The target is a DUF3284 domain-containing protein from Lactobacillus: MITIKEQANFESKDFFNYLDRQLTQAIKKSRGNDLPVKIAAGTTYQQRNVKAEITEYEFGKKYVSVFKSPKIDIKIGYYLTDTPQGCQIVFKEDVLSYDEKKHSNIGTWFYNWQLKQGAKKQLKQMKNNVLAYTK

The starting design is a 68-residue minibinder: NIFEGFTEEGADKLLEDFTPEIPLEQLRIRALIAGQGILTEEIVERLKEEAEEQYEINKAILYALANQ

Backbone model:
Amino acid sequence: MITIKEQANFESKDFFNYLDRQLTQAIKKSRGNDLPVKIAAGTTYQQRNVKAEITEYEFGKKYVSVFKSPKIDIKIGYYLTDTPQGCQIVFKEDVLSYDEKKHSNIGTWFYNWQLKQGAKKQLKQMKNNVLAYTK
Amino acid sequence: NIFEGFTEEGADKLLEDFTPEIPLEQLRIRALIAGQGILTEEIVERLKEEAEEQYEINKAILYALANQ
Repeated sequence: MITIKEQANFESKDFFNYLDRQLTQAIKKSRGNDLPVKIAAGTTYQQRNVKAEITEYEFGKKYVSVFKSPKIDIKIGYYLTDTPQGCQIVFKEDVLSYDEKKHSNIGTWFYNWQLKQGAKKQLKQMKNNVLAYTK
Repeated sequence: NIFEGFTEEGADKLLEDFTPEIPLEQLRIRALIAGQGILTEEIVERLKEEAEEQYEINKAILYALANQ
């Protein structure tokens, strides 16, 4: 599991306004209709071969989902706290299908390092998308 | 020092677990959250290119660690 803490120049509500829009679009696409979507713990959807379940949700504070595919199972969590400059984002990622007991200390270190580099890149993109949506 | 004694054979074995398909699935899952919400064919093709690039970077890093 990896944890990344970053500051953002937008409020926690801005993040969740964007997130809810993206989730709503994904869920409507998954269901093949335009009916209202509930975004809450227990909400499920699928895109291609990836099945998603929202396991925790509190607007402005937290969003946690588990994603399951044939190759990999991942738990991703966003936890936000408002600050005077905007908000703090705590990102967590846990690859549930990765068994650390089957790997060397180097293998586990490299795996986590790779996850962290990829997650930092993705979090930067997420922050940019939130800013563009909010402006 | 967790890198002491790490060899190219060790790197090859780790690379069996880090095929381009694994980075691709990670990128696909992250894209579902980060900004796309919908995986179009254009996005999928871009993610395949990124996964192949990431795999080559991973390989180069593992061999560099094995040869230090």

The site has two main parts. Binder helix 2 lies across the target's strands, meeting the hydrophobic V50, F67, I72, I74 and I76, with the charged R48, K71 and E93 nearby. The binder's N-terminal loop and helices 1 and 3 gather around a target helix that presents I106, W109, F110, Y111 and W113.

All structures and binding changes here are computed predictions, not lab measurements. Each candidate is compared with its parent, the best design up to that point.

The first candidate, Q26I, is expected to leave binding about the same. Q26, in binder helix 2, rests against target I72, and isoleucine keeps that contact while also reaching target L115. The extra hydrophobic contact brings no clear benefit, so the starting design remains the parent.

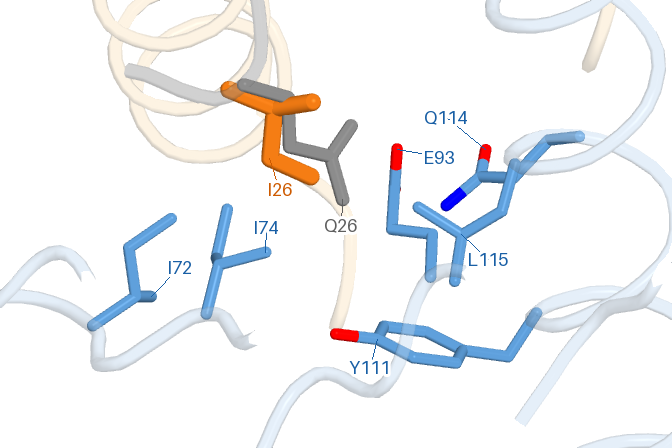
Q26I beside target I72, Y111 and L115, with the old side chain in gray, the new one in orange and target residues in blue. Throughout, dashed lines are the polar contacts of just the one model drawn; only those that persist from model to model count as bonds in the text.

N58M+L62S, both in helix 3, is expected to hurt. In the parent, both residues touch target F110, and N58 also hydrogen-bonds to target Q114. Methionine lacks the amide for that bond, and serine offers little to an aromatic ring. Either could matter, but the candidate cannot be placed reliably on the target, so its new contacts are unknown.

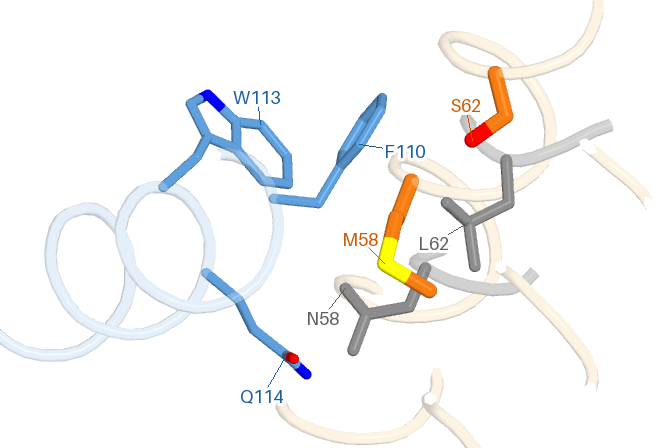
N58M+L62S with target F110, W113 and Q114.

L62Y alone is also expected to hurt. There is no dependable structure to inspect, but a plausible reading is that the space beside target F110 suits leucine better than a longer, rigid ring with a polar tip.

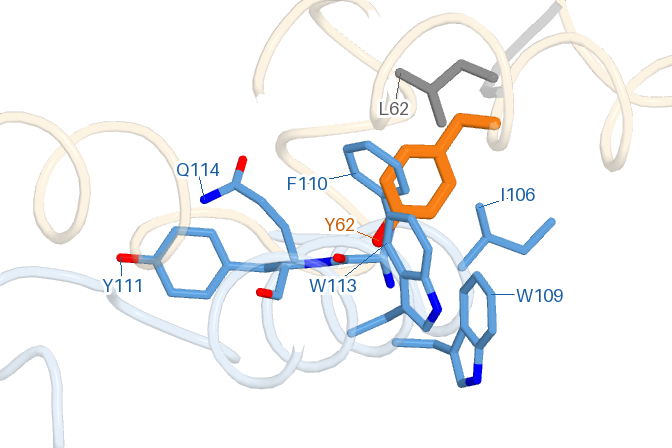
L62Y superimposed on the parent's pose, near target W109, F110 and W113.

E21I+L62I is expected to hurt badly. Binder E21, in helix 2, forms a salt bridge with target K71 that isoleucine cannot make, while L62I moves the side-chain branch closer to the backbone beside target F110. The binding mode is uncertain, and the two effects cannot be separated.

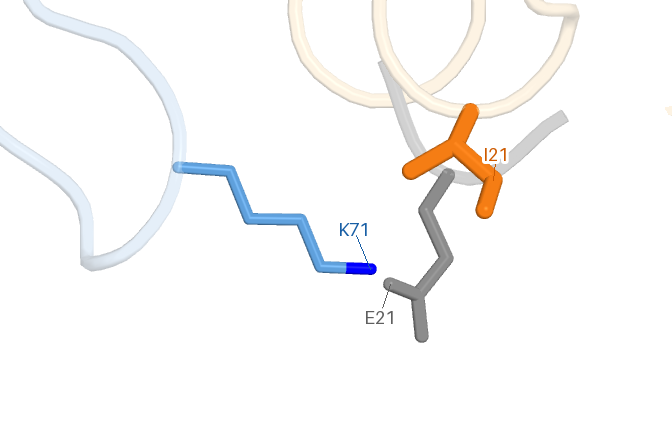
E21I next to target K71.

In the N-terminal loop, F3M is expected to hurt. The parent's phenylalanine sits against target I106 and W109. Methionine is still hydrophobic, so the flat ring may be what this patch prefers, though no trustworthy pose confirms it.

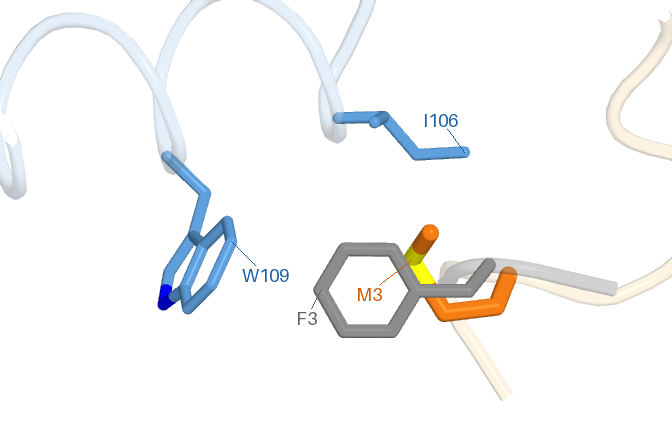
F3M with target I106 and W109.

R28D+L62F is expected to hurt as well. Binder R28, in helix 2, hydrogen-bonds to target N49 but lies close to the like-charged target R48, so an acid looks sensible on paper. However, aspartate is a poor helix former, and phenylalanine may crowd target F110. With the complex unresolved, neither mutation can be singled out.

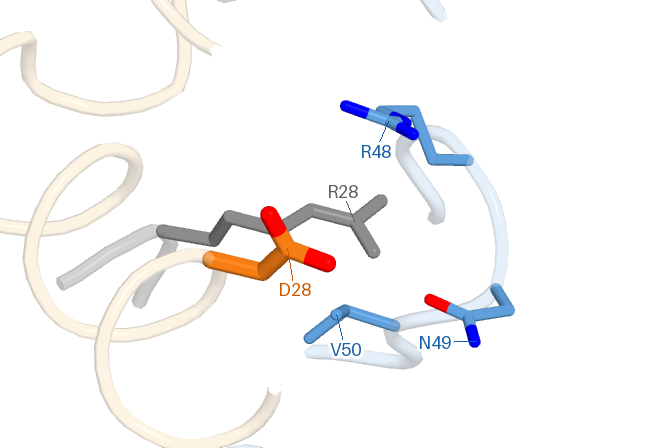
R28D near target R48, N49 and V50.

E25R+G35N is expected to hurt considerably. E25, in helix 2, lies against target K71 and I72, so arginine would bring positive charge up to a lysine. G35, in the following loop, hydrogen-bonds through its backbone to target Y18 and Q22, an approach that a side chain could obstruct. Both ideas rest on the parent, since the candidate has no reliable placement.

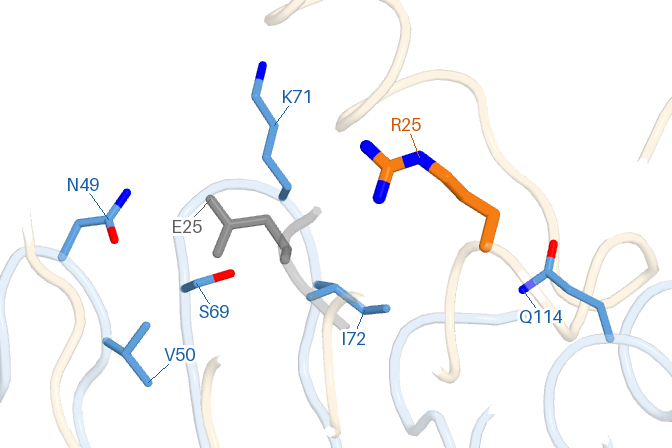
E25R overlaid on the parent's pose, with target S69, K71 and I72.

The pair E25S+R30I is expected to hurt. R30, in helix 2, makes a salt bridge with target E93, hydrogen-bonds to the backbone of target L115 and touches target G118 and Q122. Isoleucine cannot supply those polar interactions, and serine at 25 has less reach toward target K71. These are plausible costs, although the new arrangement is unclear.

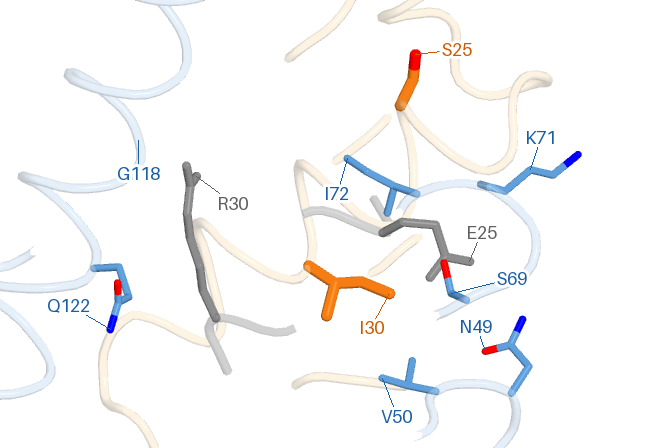
E25S+R30I placed on the parent's pose, with target K71, I72, G118 and Q122.

F18S+G35A is likewise expected to hurt. It removes the helix 1 ring that meets target F110 and Y111, and adds a methyl group where the binder loop approaches target Y18 and Q22. Lost packing or a crowded loop could be responsible, but the predicted geometry is too uncertain to say.

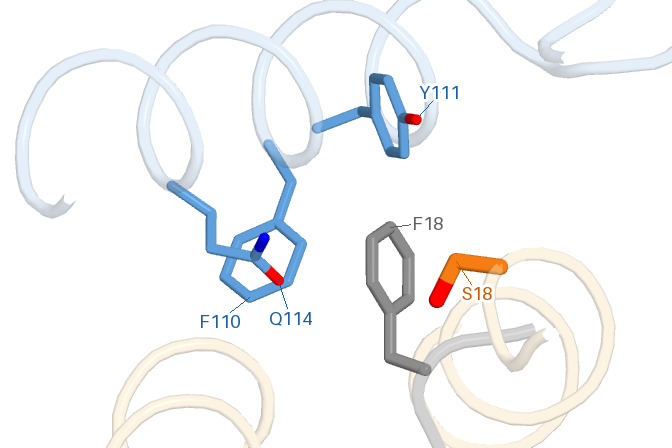
F18S on the parent's pose, beside target F110, Y111 and Q114.

G35I by itself is expected to hurt severely. No convincing complex emerges, but this candidate does isolate the glycine. A bulky, branched residue probably either lacks room or disfavors the loop shape that presents the backbone to target Y18 and Q22.

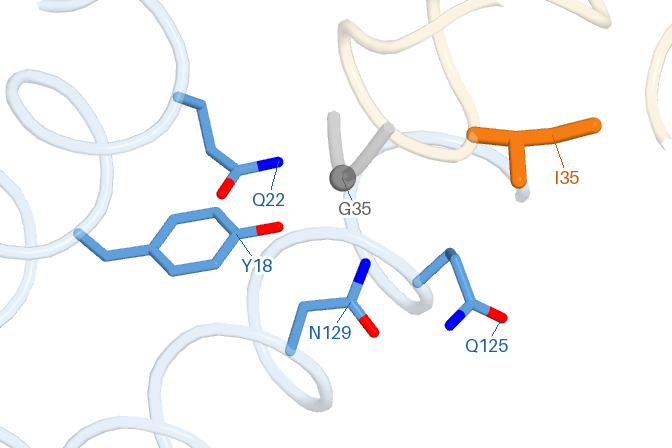
G35I superimposed on the parent's pose, with target Y18, Q22, Q125 and N129.

I33T+L62F is expected to hurt. I33, in helix 2, contacts target F67, I76 and Y78, and threonine would bring a hydroxyl into that largely nonpolar patch while keeping a branch next to the backbone. The pose is unreliable and L62F has already appeared in a losing pair, so this says little about position 33 alone.

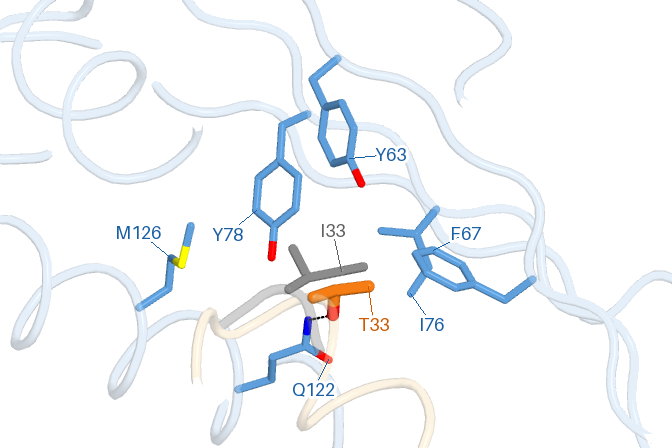
I33T among target F67, I76 and Y78.

E25M+L62P is expected to hurt a great deal. Methionine removes the negative charge near target K71, and proline is likely to distort helix 3 where it meets target F110. Proline is the natural suspect, but it is not tested alone and there is no dependable model of the complex.

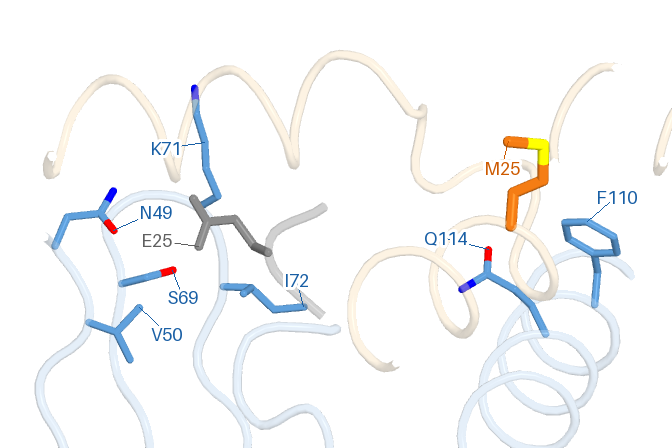
E25M overlaid on the parent's pose, near target S69, K71 and I72.

I33A is expected to help greatly, and this candidate becomes the parent. Alanine still touches target F67 and I76, and its backbone hydrogen-bonds to target Y63. Nearby, binder R30 now packs against its salt-bridge partner, target E93, and binder Q26 shifts from target I72 to L115. This suggests that isoleucine is too bulky here and that a small, helix-friendly residue lets helix 2 settle more comfortably.

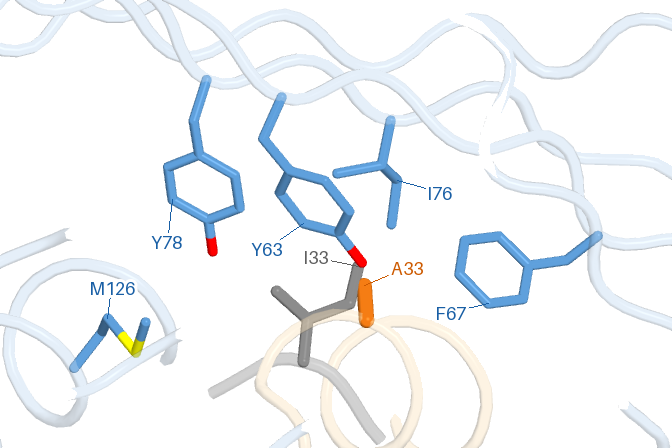
I33A with target Y63, F67, I76 and Y78.

On that background, F6L+N58F is expected to hurt substantially. L6, in the N-terminal loop, still meets target I106, and F58 still meets target F110. Around them, however, binder L14, I61 and L62 lose their respective contacts with target G107, W113 and F110, despite gains at binder F18 and Q26. The larger residue at 58 may push its neighbors away, though the lost ring at 6 could contribute.

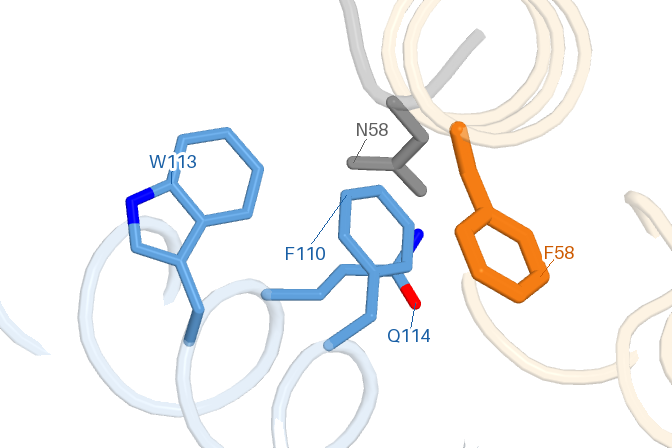
N58F beside target F110, W113 and Q114.

I2M+R28Q is expected to help, and both mutations carry forward. M2 keeps the N-terminal loop's contacts with target I106 and W109 and extends to target N105. Q28 only grazes target N49 and V50, but it removes the positive charge beside target R48. Longer reach, reduced repulsion or both could explain the gain.

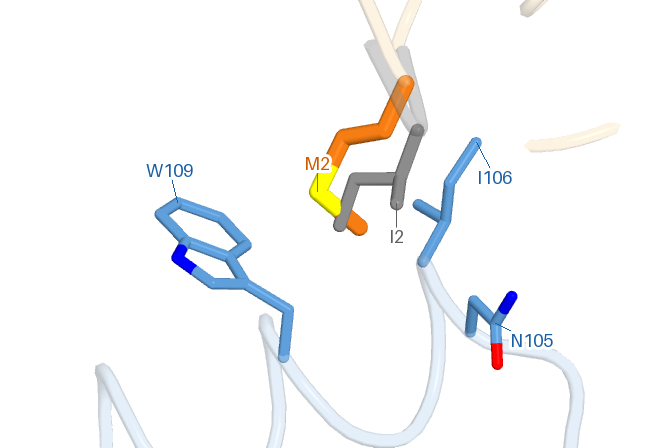
I2M with target N105, I106 and W109.

P23L+E25D, both in helix 2, is expected to help further and gives the next parent. Neither residue at 23 makes lasting contact with the target, so any effect there is probably on the helix itself. The shorter D25 keeps the hydrogen bonds to target S69 and the K71 backbone while letting go of target P70 and I72. Elsewhere, binder D17 and Q28 gain hydrogen bonds to target H103 and R48, respectively. The credit belongs to the pair.

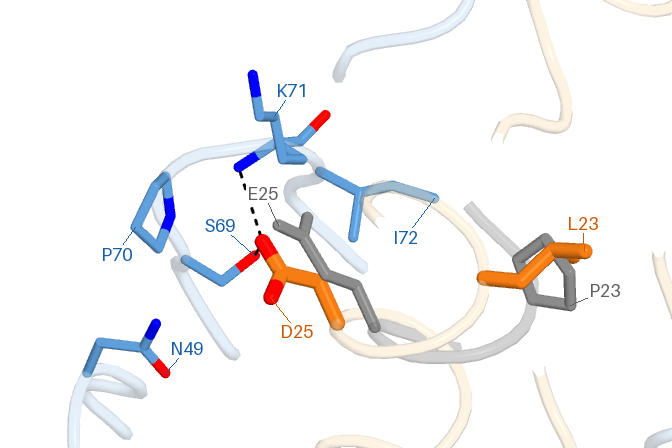
P23L+E25D with target S69, P70, K71 and I72.

R30H is expected to make little difference and is not kept. Histidine replaces the salt bridge to target E93 with a hydrogen bond and still touches target G118 and Q122, though it no longer reaches target L115. A polar partner for E93 may be enough, even without a full charge.

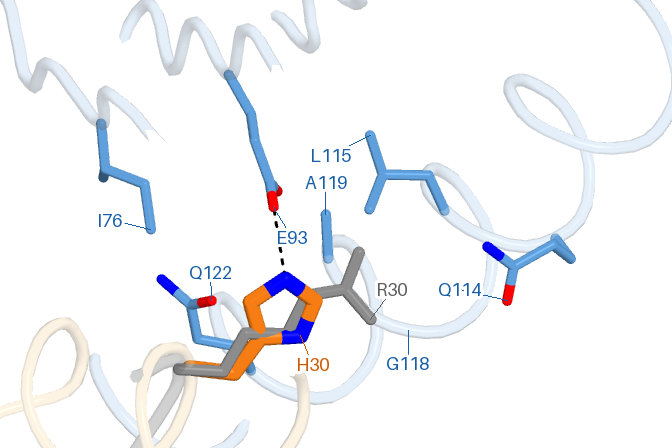
R30H near target E93, L115, G118 and Q122.

A33L+Q36S is expected to hurt. Leucine contacts target Y63 as well as F67 and I76, but the backbone hydrogen bond that A33 makes to target Y78 in this parent disappears. Loop residue 36 only brushes the target before and after. Renewed crowding at 33 would fit the I33A result, although Q36S cannot be excluded.

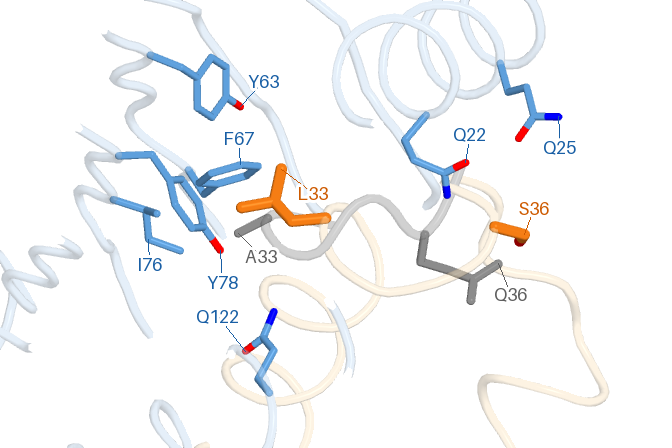
A33L+Q36S with target Q22, Y63, F67, I76 and Y78.

I38D is expected to be roughly neutral, so the parent stands. This loop residue keeps its contact with target K29 and adds a salt bridge to it, while binder Q28 loses its hydrogen bond to target R48. That trade, or the cost of taking charged groups out of water, may cancel the benefit.

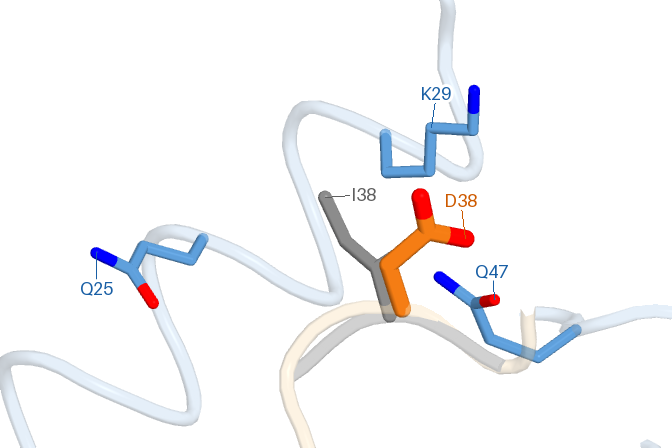
I38D beside target Q25, K29 and Q47.

The best design overall is I2M+P23L+E25D+R28Q+I33A, which has a confidently modelled interface and is predicted to bind far better than the start: NMFEGFTEEGADKLLEDFTPEILLDQLQIRALAAGQGILTEEIVERLKEEAEEQYEINKAILYALANQ

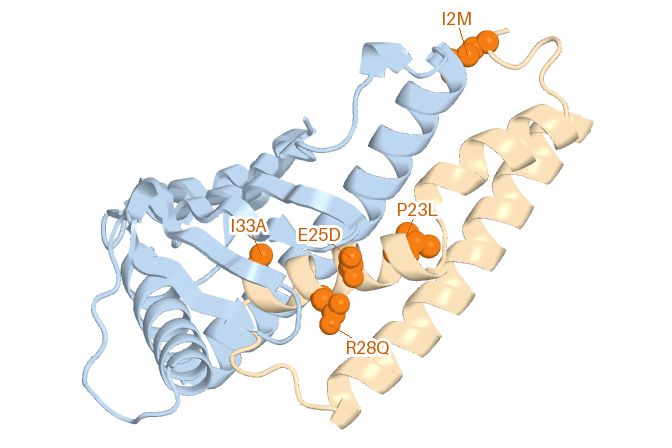
The final complex, with the target in pale blue, the binder in pale orange and the side chains that differ from the start as orange spheres.

Against this target's strands, the predictions favor a closely fitting helix 2. That means hydrophobic binder residues at 29 and 32 around target V50, and a small alanine at 33 against target F67 and I76, the clearest single gain in the series. Around that core, they favor an acid at binder 25 near target S69 and K71, and arginine or histidine at 30 facing target E93. Neutral glutamine at 28, beside target R48, and leucine at 23 also fit, though each is supported only as part of a pair.

On the target helix bearing I106, W109 and F110, the predictions favor hydrophobic cover from binder M2, F3, F6, F18, I61 and L62, with N58 alongside. The most direct evidence is for phenylalanine at 3 and leucine at 62, and every candidate that replaces L62 fares worse. They also favor keeping glycine at binder 35, next to target Q22. The things to avoid are bulk at binder 33 or 35, large rings at 58 or 62 and, more tentatively, proline in helix 3 or positive charge beside target R48 and K71.